The target was a bacterial BMP family ABC transporter substrate-binding protein, with the sequence: MRPEHIRRAEPPTDTGLLNLPSPSCLERTVMHSVKGHGRSWRTRCVVALLCVAAVGACGEDMDEPSSALRAALLTSGPVSDAGWYAGAYDGLLLIEDSMDASVSHQQTATPAEYDEAFIAYASAGYDIIFAHGNEYQDAAIRAGEQFPDVRIIVSGGGRVSENVVPLIFRLEEGTYLAGMAAAYMTESRIVGMVGGVAIPPAEGAFRAFEAGVRAVDPGIEVLEVFTGDWDDVAAAKEATVAQLSQGADVIIHNLDAASFAVFQAVREVVDDGRVAYAIGMNGDQNAVAPDVILGSAVIRIPEAFLSTARRWQAEGVGGAPIYANTEQDVIDFVFNPELIDRVPAEAIERVAATKSAIREGEVDLPRVIVVEGEVEGR

The starting design was a 65-residue minibinder: SRIADARIAFIFSTSSGEAAKSLAKYMLEEGFITPEQVADYLRRNPEKLERAQPELREYLEQFLQ

Co-folded model of the target and the binder:
């Protein structure tokens, strides 16, 4: 079975060095963790020194894997999905290119296949296994107990052990900043939110947007609707028109294909002479409708993977969750450069200062996913 | 154009192949992109089509005639 419902963000970052056509939604990630201790490493380099003896015998195809990072990726759907799985695959390729790593990907469909894939990669001596989705969490914990030298990263997991850690995408950091921007730009003092399916991560992103609005002006009214479908263009347009008719003049979405209809609805009132804006989500959508999109709250999955791999290699991380957040620019709010002249300098400065404050733990953001044992210390 | 390219790239960023196809049809029917703009984009970015899900790939291939 192929999960085809994962959305891939496509930020217009610098040209990445991915020369492979690689074949990015909100994650379905609400899990908890089990703590373990597995920072034990097998000998990293001693066996690798035998590679000197193998140089002439192995030919040019033979790699020297004992000194290079070996990273695997497990997905439960196709990396051609242009979203969630494609983003992870691009991240694996970014690790390969940026760290000169040896990489491998395997798609798995059933819990039994999850266990088999973990065993196969761990017993083959892979250093890191990225398991991209909370569906892997139980199998990851089992494999981590059996293979304490491997490191397993579970995207959207909630359980922690010494060698199995969740990778948490904190999109709420970006939507909080988007809420601040919306509050500075609204003239009607009514803003709106149009979502697809009311799952906890989508609701949490909107709670953070509301909190950002209120941090600037607690008197602003925030409208909310969930259409029930990520891709229903007609429903999203109708919902957006209804909010615009109620006076909302800044609309953020949390949709997939249907997000274009939000931009179209806003464009139609702007063409009629109103001042109104939309806000993009997941990818940098600013260029899709550059005359109406104020900015986008973005998630950069490939950068999260690269940052994680570098952390494991440089300092070895385990026993605590990994947050993919504003610290590494994985989560961001990107103003549209074509509309930035309309944005007050104070808004730009405050959004930037607040991004720094979030990195320092100084902003009280709504919590969507709570990792076991995490509550204090934030 | 730069806007057309961004819209076509967004179609390829849509997670469901069926939803991506429907979005492409909507944009073409409403005039947000043109068949010529699609063809030009696909010639410049052949890997996008190769990586696309079957529903979208089959639909868009017709514009490479």
């Amino acid at each position: 079975m192929r999960p085809e419902h994962i959305r891939r963000a496509e930020p217009p970052t610098d040209t990445g060095l991915l020369n492979l056509p690689s074949p990015s939604c909100l994650e379905r990630t609400v899990m908890h963790s089990v703590k373990g201790h597995g920072r034990s490493w097998r000998t990293r380099c001693v066996v690798a020194l035998l590679c000197v003896a193998a140089v002439g015998a192995c030919g040019e195809d033979m790699d020297e894997p004992s000194s290079a990072l070996r990273a695997a990726l497990l997905t439960s759907g196709p990396v051609s999905d242009a979203g969630w799985y494609a983003g992870a695959y691009d991240g694996l390729l970014l690790i390969e290119d940026s760290m000169d790593a040896s990489v491998s990907h395997q798609q798995t469909a059933t819990p039994a296949e999850y266990d088999e894939a973990f065993i196969a990669y761990a017993s083959a001596g892979y250093d890191i296994i990225f398991a991209h989705g909370n569906e892997y969490q139980d199998a990851a914990i089992r494999a981590g107990e059996q293979f304490p030298d491997v490191r397993i990263i579970v995207s959207g997991g909630g359980r922690v052990s010494e060698n199995v850690v969740p990778l948490i995408f904190r999109l709420e950091e970006g939507t909080y900043l988007a809420g601040m921007a919306a509050a500075y730009m609204t003239e009607s003092r009514i803003v709106g939110m149009v979502g697809g399916v009311a799952i906890p991560p989508a609701e949490g992103a909107f709670r953070a947007f509301e909190a950002g609005v209120r941090a600037v002006d607690p008197g602003i009214e925030v409208l909310e609707v969930f259409t029930g479908d990520w891709d229903d263009v007609a429903a999203a347009k109708e919902a957006t028109v209804a909010q615009l008719s109620q006076g909302a003049d800044v609309i953020i979405h949390n949709l997939d294909a249907a997000s274009f209809a939000v931009f179209q609805a806003v464009r139609e009132v702007v063409d009629d002479g109103r001042v109104a804006y939309a806000i993009g989500m997941n990818g940098d959508q600013n260029a899709v409708a550059p005359d109406v999109i104020l900015g986008s709250a973005v998630i950069r999955i490939p950068e999260a993977f690269l940052s994680t791999a570098r952390r494991w290699q440089a300092e070895g991380v385990g026993g605590a969750p990994i947050y993919a957040n504003t610290e590494q620019d994985v989560i961001d709010f990107v103003f549209n450069p074509e509309l930035i002249d309309r944005v007050p300098a104070e808004a730009i400065e405050r959004v930037a200062a607040t991004k720094s404050a979030i990195r320092e733990g100084e902003v009280d953001l709504p919590r969507v996913i709570v990792v076991e044992g995490e509550v204090e210390g934030r | 154009s730069r806007i057309a390219d961004a819209r076509i790239a967004f179609i390829f960023s849509t997670s469901s192949g069926e939803a991506a196809k429907s979005l492409a049809k909507y944009m073409l029917e409403e005039g947000f992109i043109t068949p010529e703009q699609v063809a030009d984009y696909l010639r410049r970015n052949p890997e996008k089509l190769e990586r696309a899900q079957p529903e979208l790939r089959e639909y868009l291939e017709q514009f490479l005639q």

The site comprised the target's helical residues Val233, Ala257, Phe260, Gln264 and Val288, together with loops bearing Ser80, Asp81, Asp231, Asp256 and Pro290. All structures and binding effects described here are model predictions, and experiments might show otherwise. Mutations always refer to the binder.

## Variant 1: G17A/Y26R

In helix 2, Gly17 had no persistent target contact, while Tyr26 lay against the target's Val233 and Phe260 and hydrogen-bonded to Gln264. G17A/Y26R sent predicted binding far below that of the starting design, which remained the working design. The variant could not be placed reliably; losing the aromatic ring may have contributed.

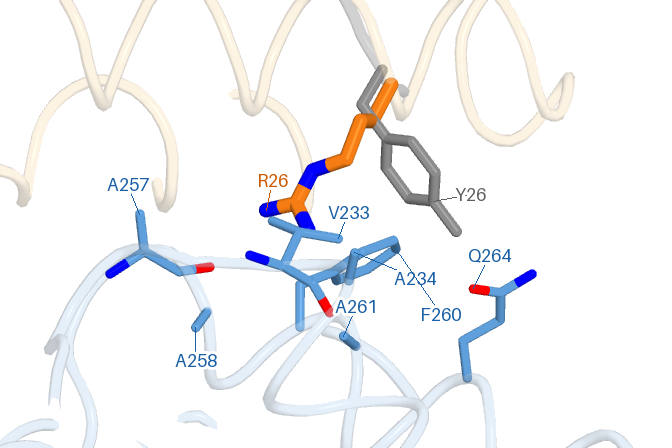
Y26R overlaid on the earlier pose near target Val233, Phe260 and Gln264, with the old side chain gray, the new orange and target residues blue. Only one of the repeated predictions is pictured each time, with dashes for its possible hydrogen bonds; the discussion ignores those that don't recur across predictions.

## Variant 2: F32Y

The binder's loop residue Phe32 rested against target Phe260 and Gln264. With F32Y, predicted affinity was roughly preserved, and the mutation was not retained. Tyrosine kept both contacts, suggesting room for a hydroxyl, although the binder shifted and lost contacts with target Val288 and Asp90.

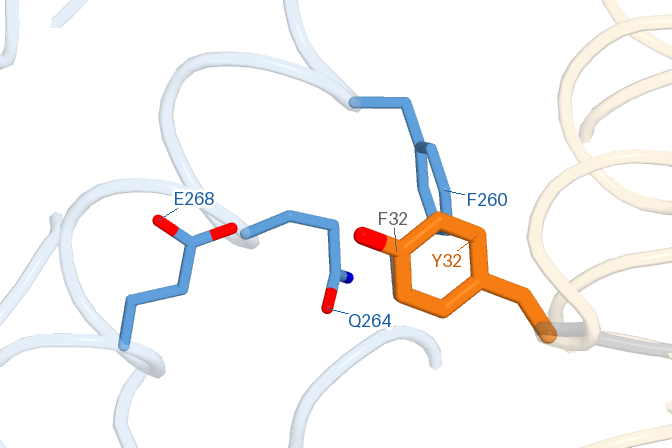
F32Y near target Phe260 and Gln264, with the old binder overlaid on the new pose.

## Variant 3: T14I

Thr14, in the loop after helix 1, contacted target Ala257. The T14I substitution enhanced predicted affinity and entered the working design. Isoleucine also reached target Asp256, and its wholly nonpolar side chain probably suited the alanine's methyl group better.

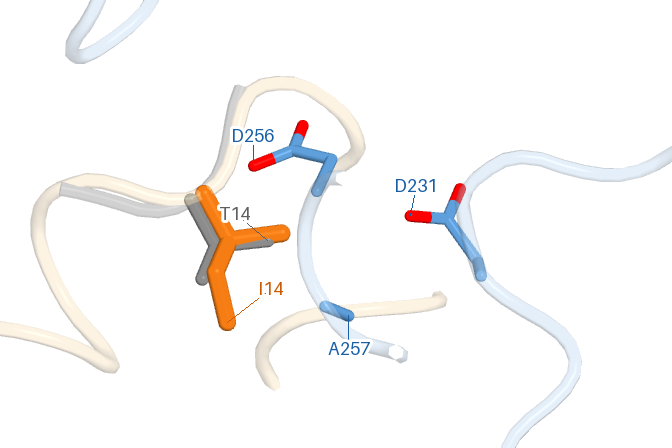
T14I beside target Asp256 and Ala257.

## Variant 4: R7M/F10W

In helix 1, Arg7 lay against target Phe260 and Val288 and hydrogen-bonded to the Val288 backbone, despite the nearby positive charge of target Arg267. Phe10 also touched Val288. For R7M/F10W, the prediction was greatly reduced binding, and the pair was discarded. No dependable placement emerged. Methionine cannot donate arginine's hydrogen bond, and tryptophan may have been too bulky.

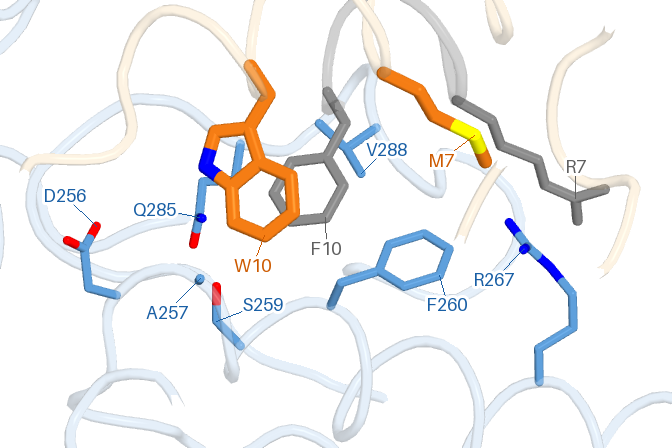
R7M/F10W near target Phe260, Arg267 and Val288.

## Variant 5: R7Y/L23M/Q53A

Besides Arg7, this variant altered Leu23 in helix 2, which contacted target Ala257 and Phe260, and loop residue Gln53, which hydrogen-bonded to the target's Asp81 backbone. R7Y/L23M/Q53A brought predicted binding steeply down and was dropped. The pose was again uncertain, and losing Arg7 was only one possible cause.

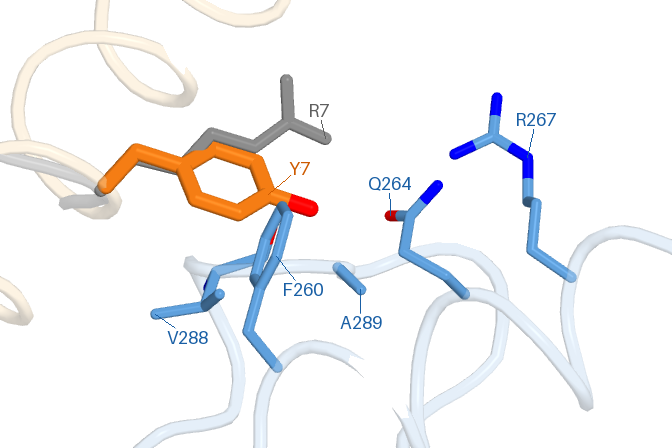
R7Y overlaid on the earlier pose near target Phe260, Arg267 and Val288.

## Variant 6: S15L/K48Q

Loop residue Ser15 hydrogen-bonded to target Asp256 through both backbone and side chain; Lys48 in helix 4 had no lasting contact. With S15L/K48Q, predicted affinity climbed, and both were carried forward. Leu15 kept the backbone bond, and Gln48 grazed target Ser80 and Ala82. The binder moved, gaining a backbone hydrogen bond between its Ser13 and target Asp81, which may explain the improvement.

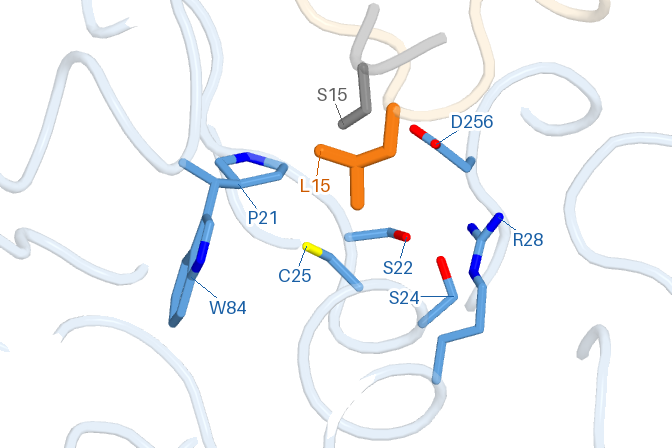
S15L near target Trp84 and Asp256.

## Variant 7: I3V/I14V

Ile3 in helix 1 touched target Pro290, and Ile14 touched Asp256 and Ala257. The I3V/I14V substitutions enhanced predicted affinity and joined the working design. Val3 still met Pro290, while Val14 retained only Ala257. Smaller nonpolar groups apparently sufficed, but the contacts did not explain the gain.

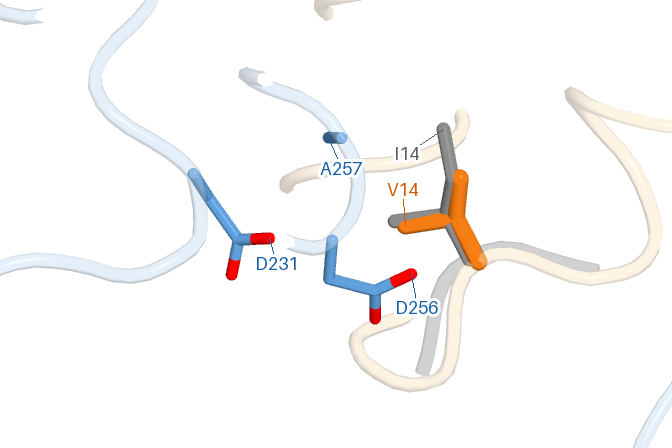
I14V beside target Asp256 and Ala257.

## Variant 8: R7I/L15F

Arg7 still engaged target Phe260 and Val288, and Leu15 bonded to Asp256 through its backbone. The model gave R7I/L15F much weaker binding, so neither was kept. Phe15 preserved its bond, but Ile7 touched only Phe260, and the binder's Leu23 and Tyr26 slid off that ring. Arginine's bond to Val288 may have held the helices in place.

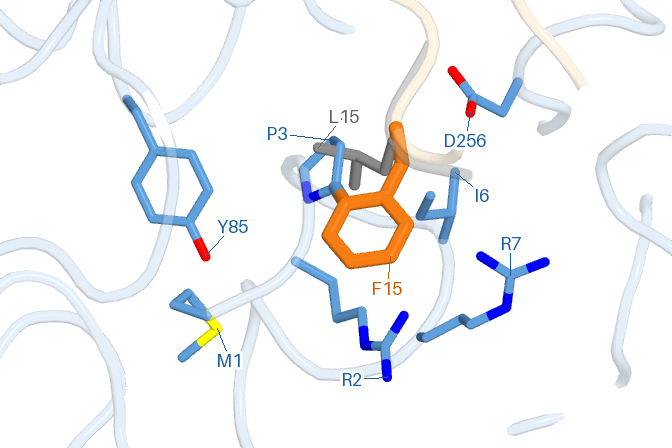
L15F near target Ile6, Tyr85 and Asp256.

## Variant 9: L15E/Y26V

This variant replaced Leu15, beside target Asp256, and Tyr26, against target Phe260. L15E/Y26V left predicted binding far below the working design and was set aside. Glu15 kept the backbone bond but brought negative charge close to Asp256. Val26 made no sustained contact, and the binder's Leu23 left target Ala257. Repulsion and lost packing could both have contributed.

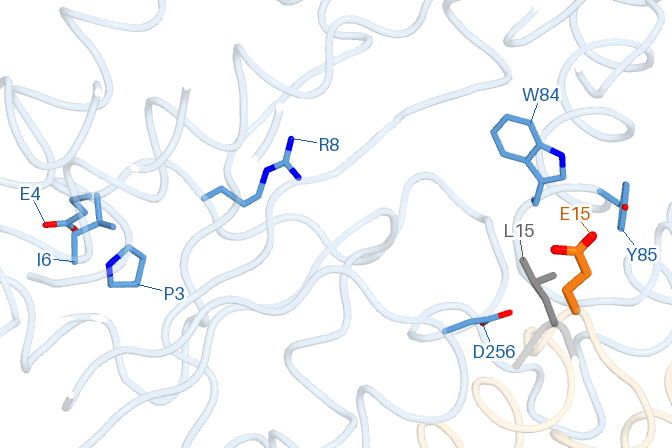
L15E near target Trp84, Tyr85 and Asp256.

## Variant 10: Q48L

In the working design, Gln48 now rested against target Ser80 and hydrogen-bonded to its backbone. With Q48L, predicted affinity slipped, and glutamine stayed. Leucine only brushed Ser80, and the bond between binder Ser13 and target Asp81 disappeared as the pose moved. The amide probably helped secure this polar loop.

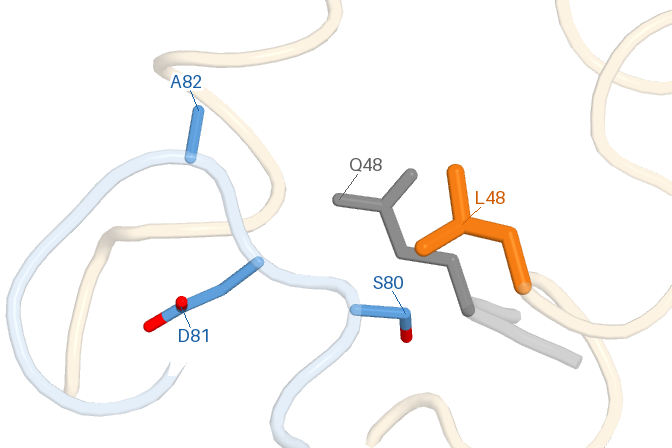
Q48L beside target Ser80, Asp81 and Ala82.

## Variant 11: A19I/Q48R

Ala19 in helix 2 touched target Asp231, and Gln48 held Ser80. The A19I/Q48R substitutions sharply reduced predicted affinity and were not adopted. Ile19 still met Asp231, but Arg48 found no stable partner. The binder shifted: its Arg51 took over Ser80, and Phe10 replaced Leu23 against target Ala257. Either added bulk or the lost amide could have driven this rearrangement.

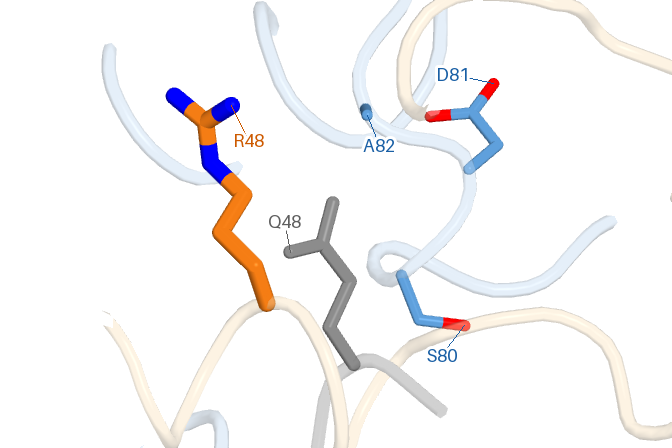
Q48R beside target Ser80, Asp81 and Ala82.

## Variant 12: L15S/E47M/Q53A

Leu15 bonded to target Asp256, Glu47 in helix 4 grazed Ser80, and Gln53 no longer had a regular partner. For L15S/E47M/Q53A, the prediction was reduced binding, and the working design stood. Ser15 regained its side-chain bond to Asp256, while Met47 and Ala53 made no persistent contact. The binder's Arg51 replaced Gln48 at Ser80, a change that may have outweighed the recovered bond.

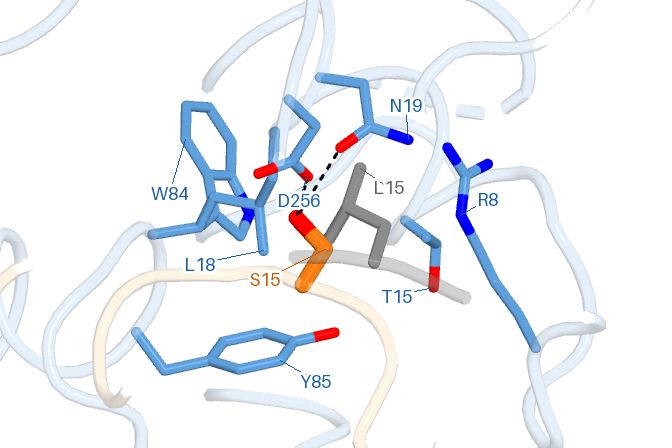
L15S near target Trp84, Tyr85 and Asp256.

## Variant 13: F10Y/R57V

Phe10 lightly touched the target surface around Asp256, Ser259, Phe260 and Val288; Arg57 in helix 5 had no consistent contact. F10Y/R57V took predicted binding far down and was abandoned. Val57 remained unengaged. Tyr10 hydrogen-bonded to target Ser259 and the Asp256 backbone, but the binder's Gln48 lost its bond to Ser80. Accommodating the hydroxyl may have displaced the binder.

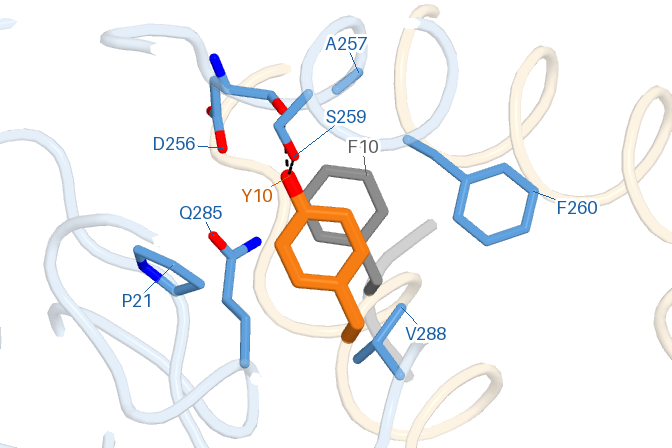
F10Y near target Asp256, Ser259 and Phe260.

## Variant 14: L15F/M27L

Leu15 adjoined target Asp256, and Met27 in helix 2 lay against Phe260. With L15F/M27L, predicted affinity fell, and both were left out. The new residues kept those contacts, but binder Leu23 lost Phe260 and Gln48 lost Ser80. A bulkier ring or a branched replacement for flexible methionine may have disturbed the fit.

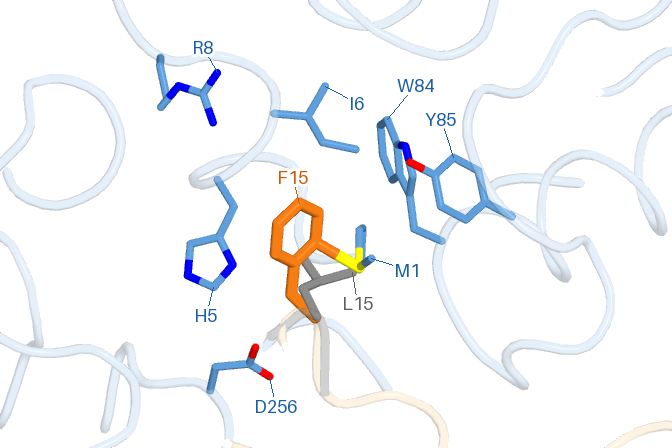
L15F near target Ile6, Trp84 and Asp256.

## Variant 15: A9S/Y26S

Ala9 in helix 1 skimmed target Asp81 and Ala82, while Tyr26 contacted Phe260. The A9S/Y26S substitutions greatly reduced predicted affinity and were not kept. Ser9 behaved like alanine, but Ser26 lost contact and the binder's Leu23 left target Ala257. The resemblance to variant 9 pointed to the missing tyrosine, although no variant isolated it.

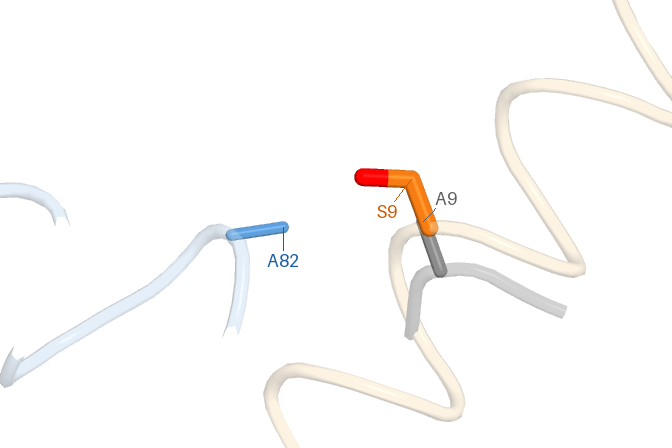
A9S beside target Ala82.

## Variant 16: F12Y/E29D/F32Q

Phe12 in helix 1 grazed target Asp81, Glu29 in helix 2 had no lasting contact, and Phe32 met Phe260 and Gln264. For F12Y/E29D/F32Q, the prediction was enhanced binding, and all three were retained. The pose shifted, but each position kept its contact pattern, leaving the gain unexplained. Position 32 apparently did not need a ring.

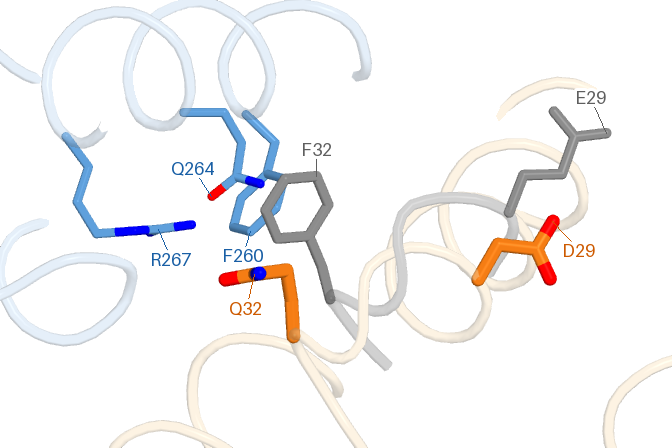
E29D/F32Q near target Phe260, Gln264 and Arg267.

## What the target wants from a binder

Variant 16 was the best design overall, with a confidently modelled interface and predicted binding far above the start. It carried I3V/F12Y/T14V/S15L/E29D/F32Q/K48Q, giving the sequence: SRVADARIAFIYSVLSGEAAKSLAKYMLDEGQITPEQVADYLRRNPEQLERAQPELREYLEQFLQ

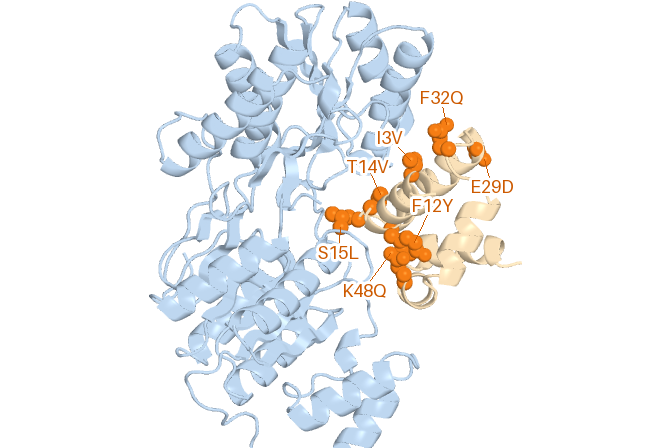
The final complex, with the target pale blue, the binder pale orange and side chains differing from the start as orange spheres.

The predictions favored surrounding target Phe260 with the binder's Arg7, Leu23, Tyr26 and Met27, with Arg7 also bonding to the Val288 backbone. They favored compact nonpolar residues at binder positions 3 and 14, facing target Pro290 and Ala257, and leucine at 15, touching target Ile6 while its backbone bonded to Asp256. The target's Ser80–Asp81 loop was best served by a glutamine amide at 48 and the backbone of binder Ser13. Position 32 tolerated aromatic or amide side chains.

The predictions disfavored leucine at binder position 48. Less certainly, because these mutations came in combinations, they disfavored replacing Arg7 or Tyr26, enlarging Phe10 or Ala19, arginine at 48, and an acidic or aromatic residue at 15.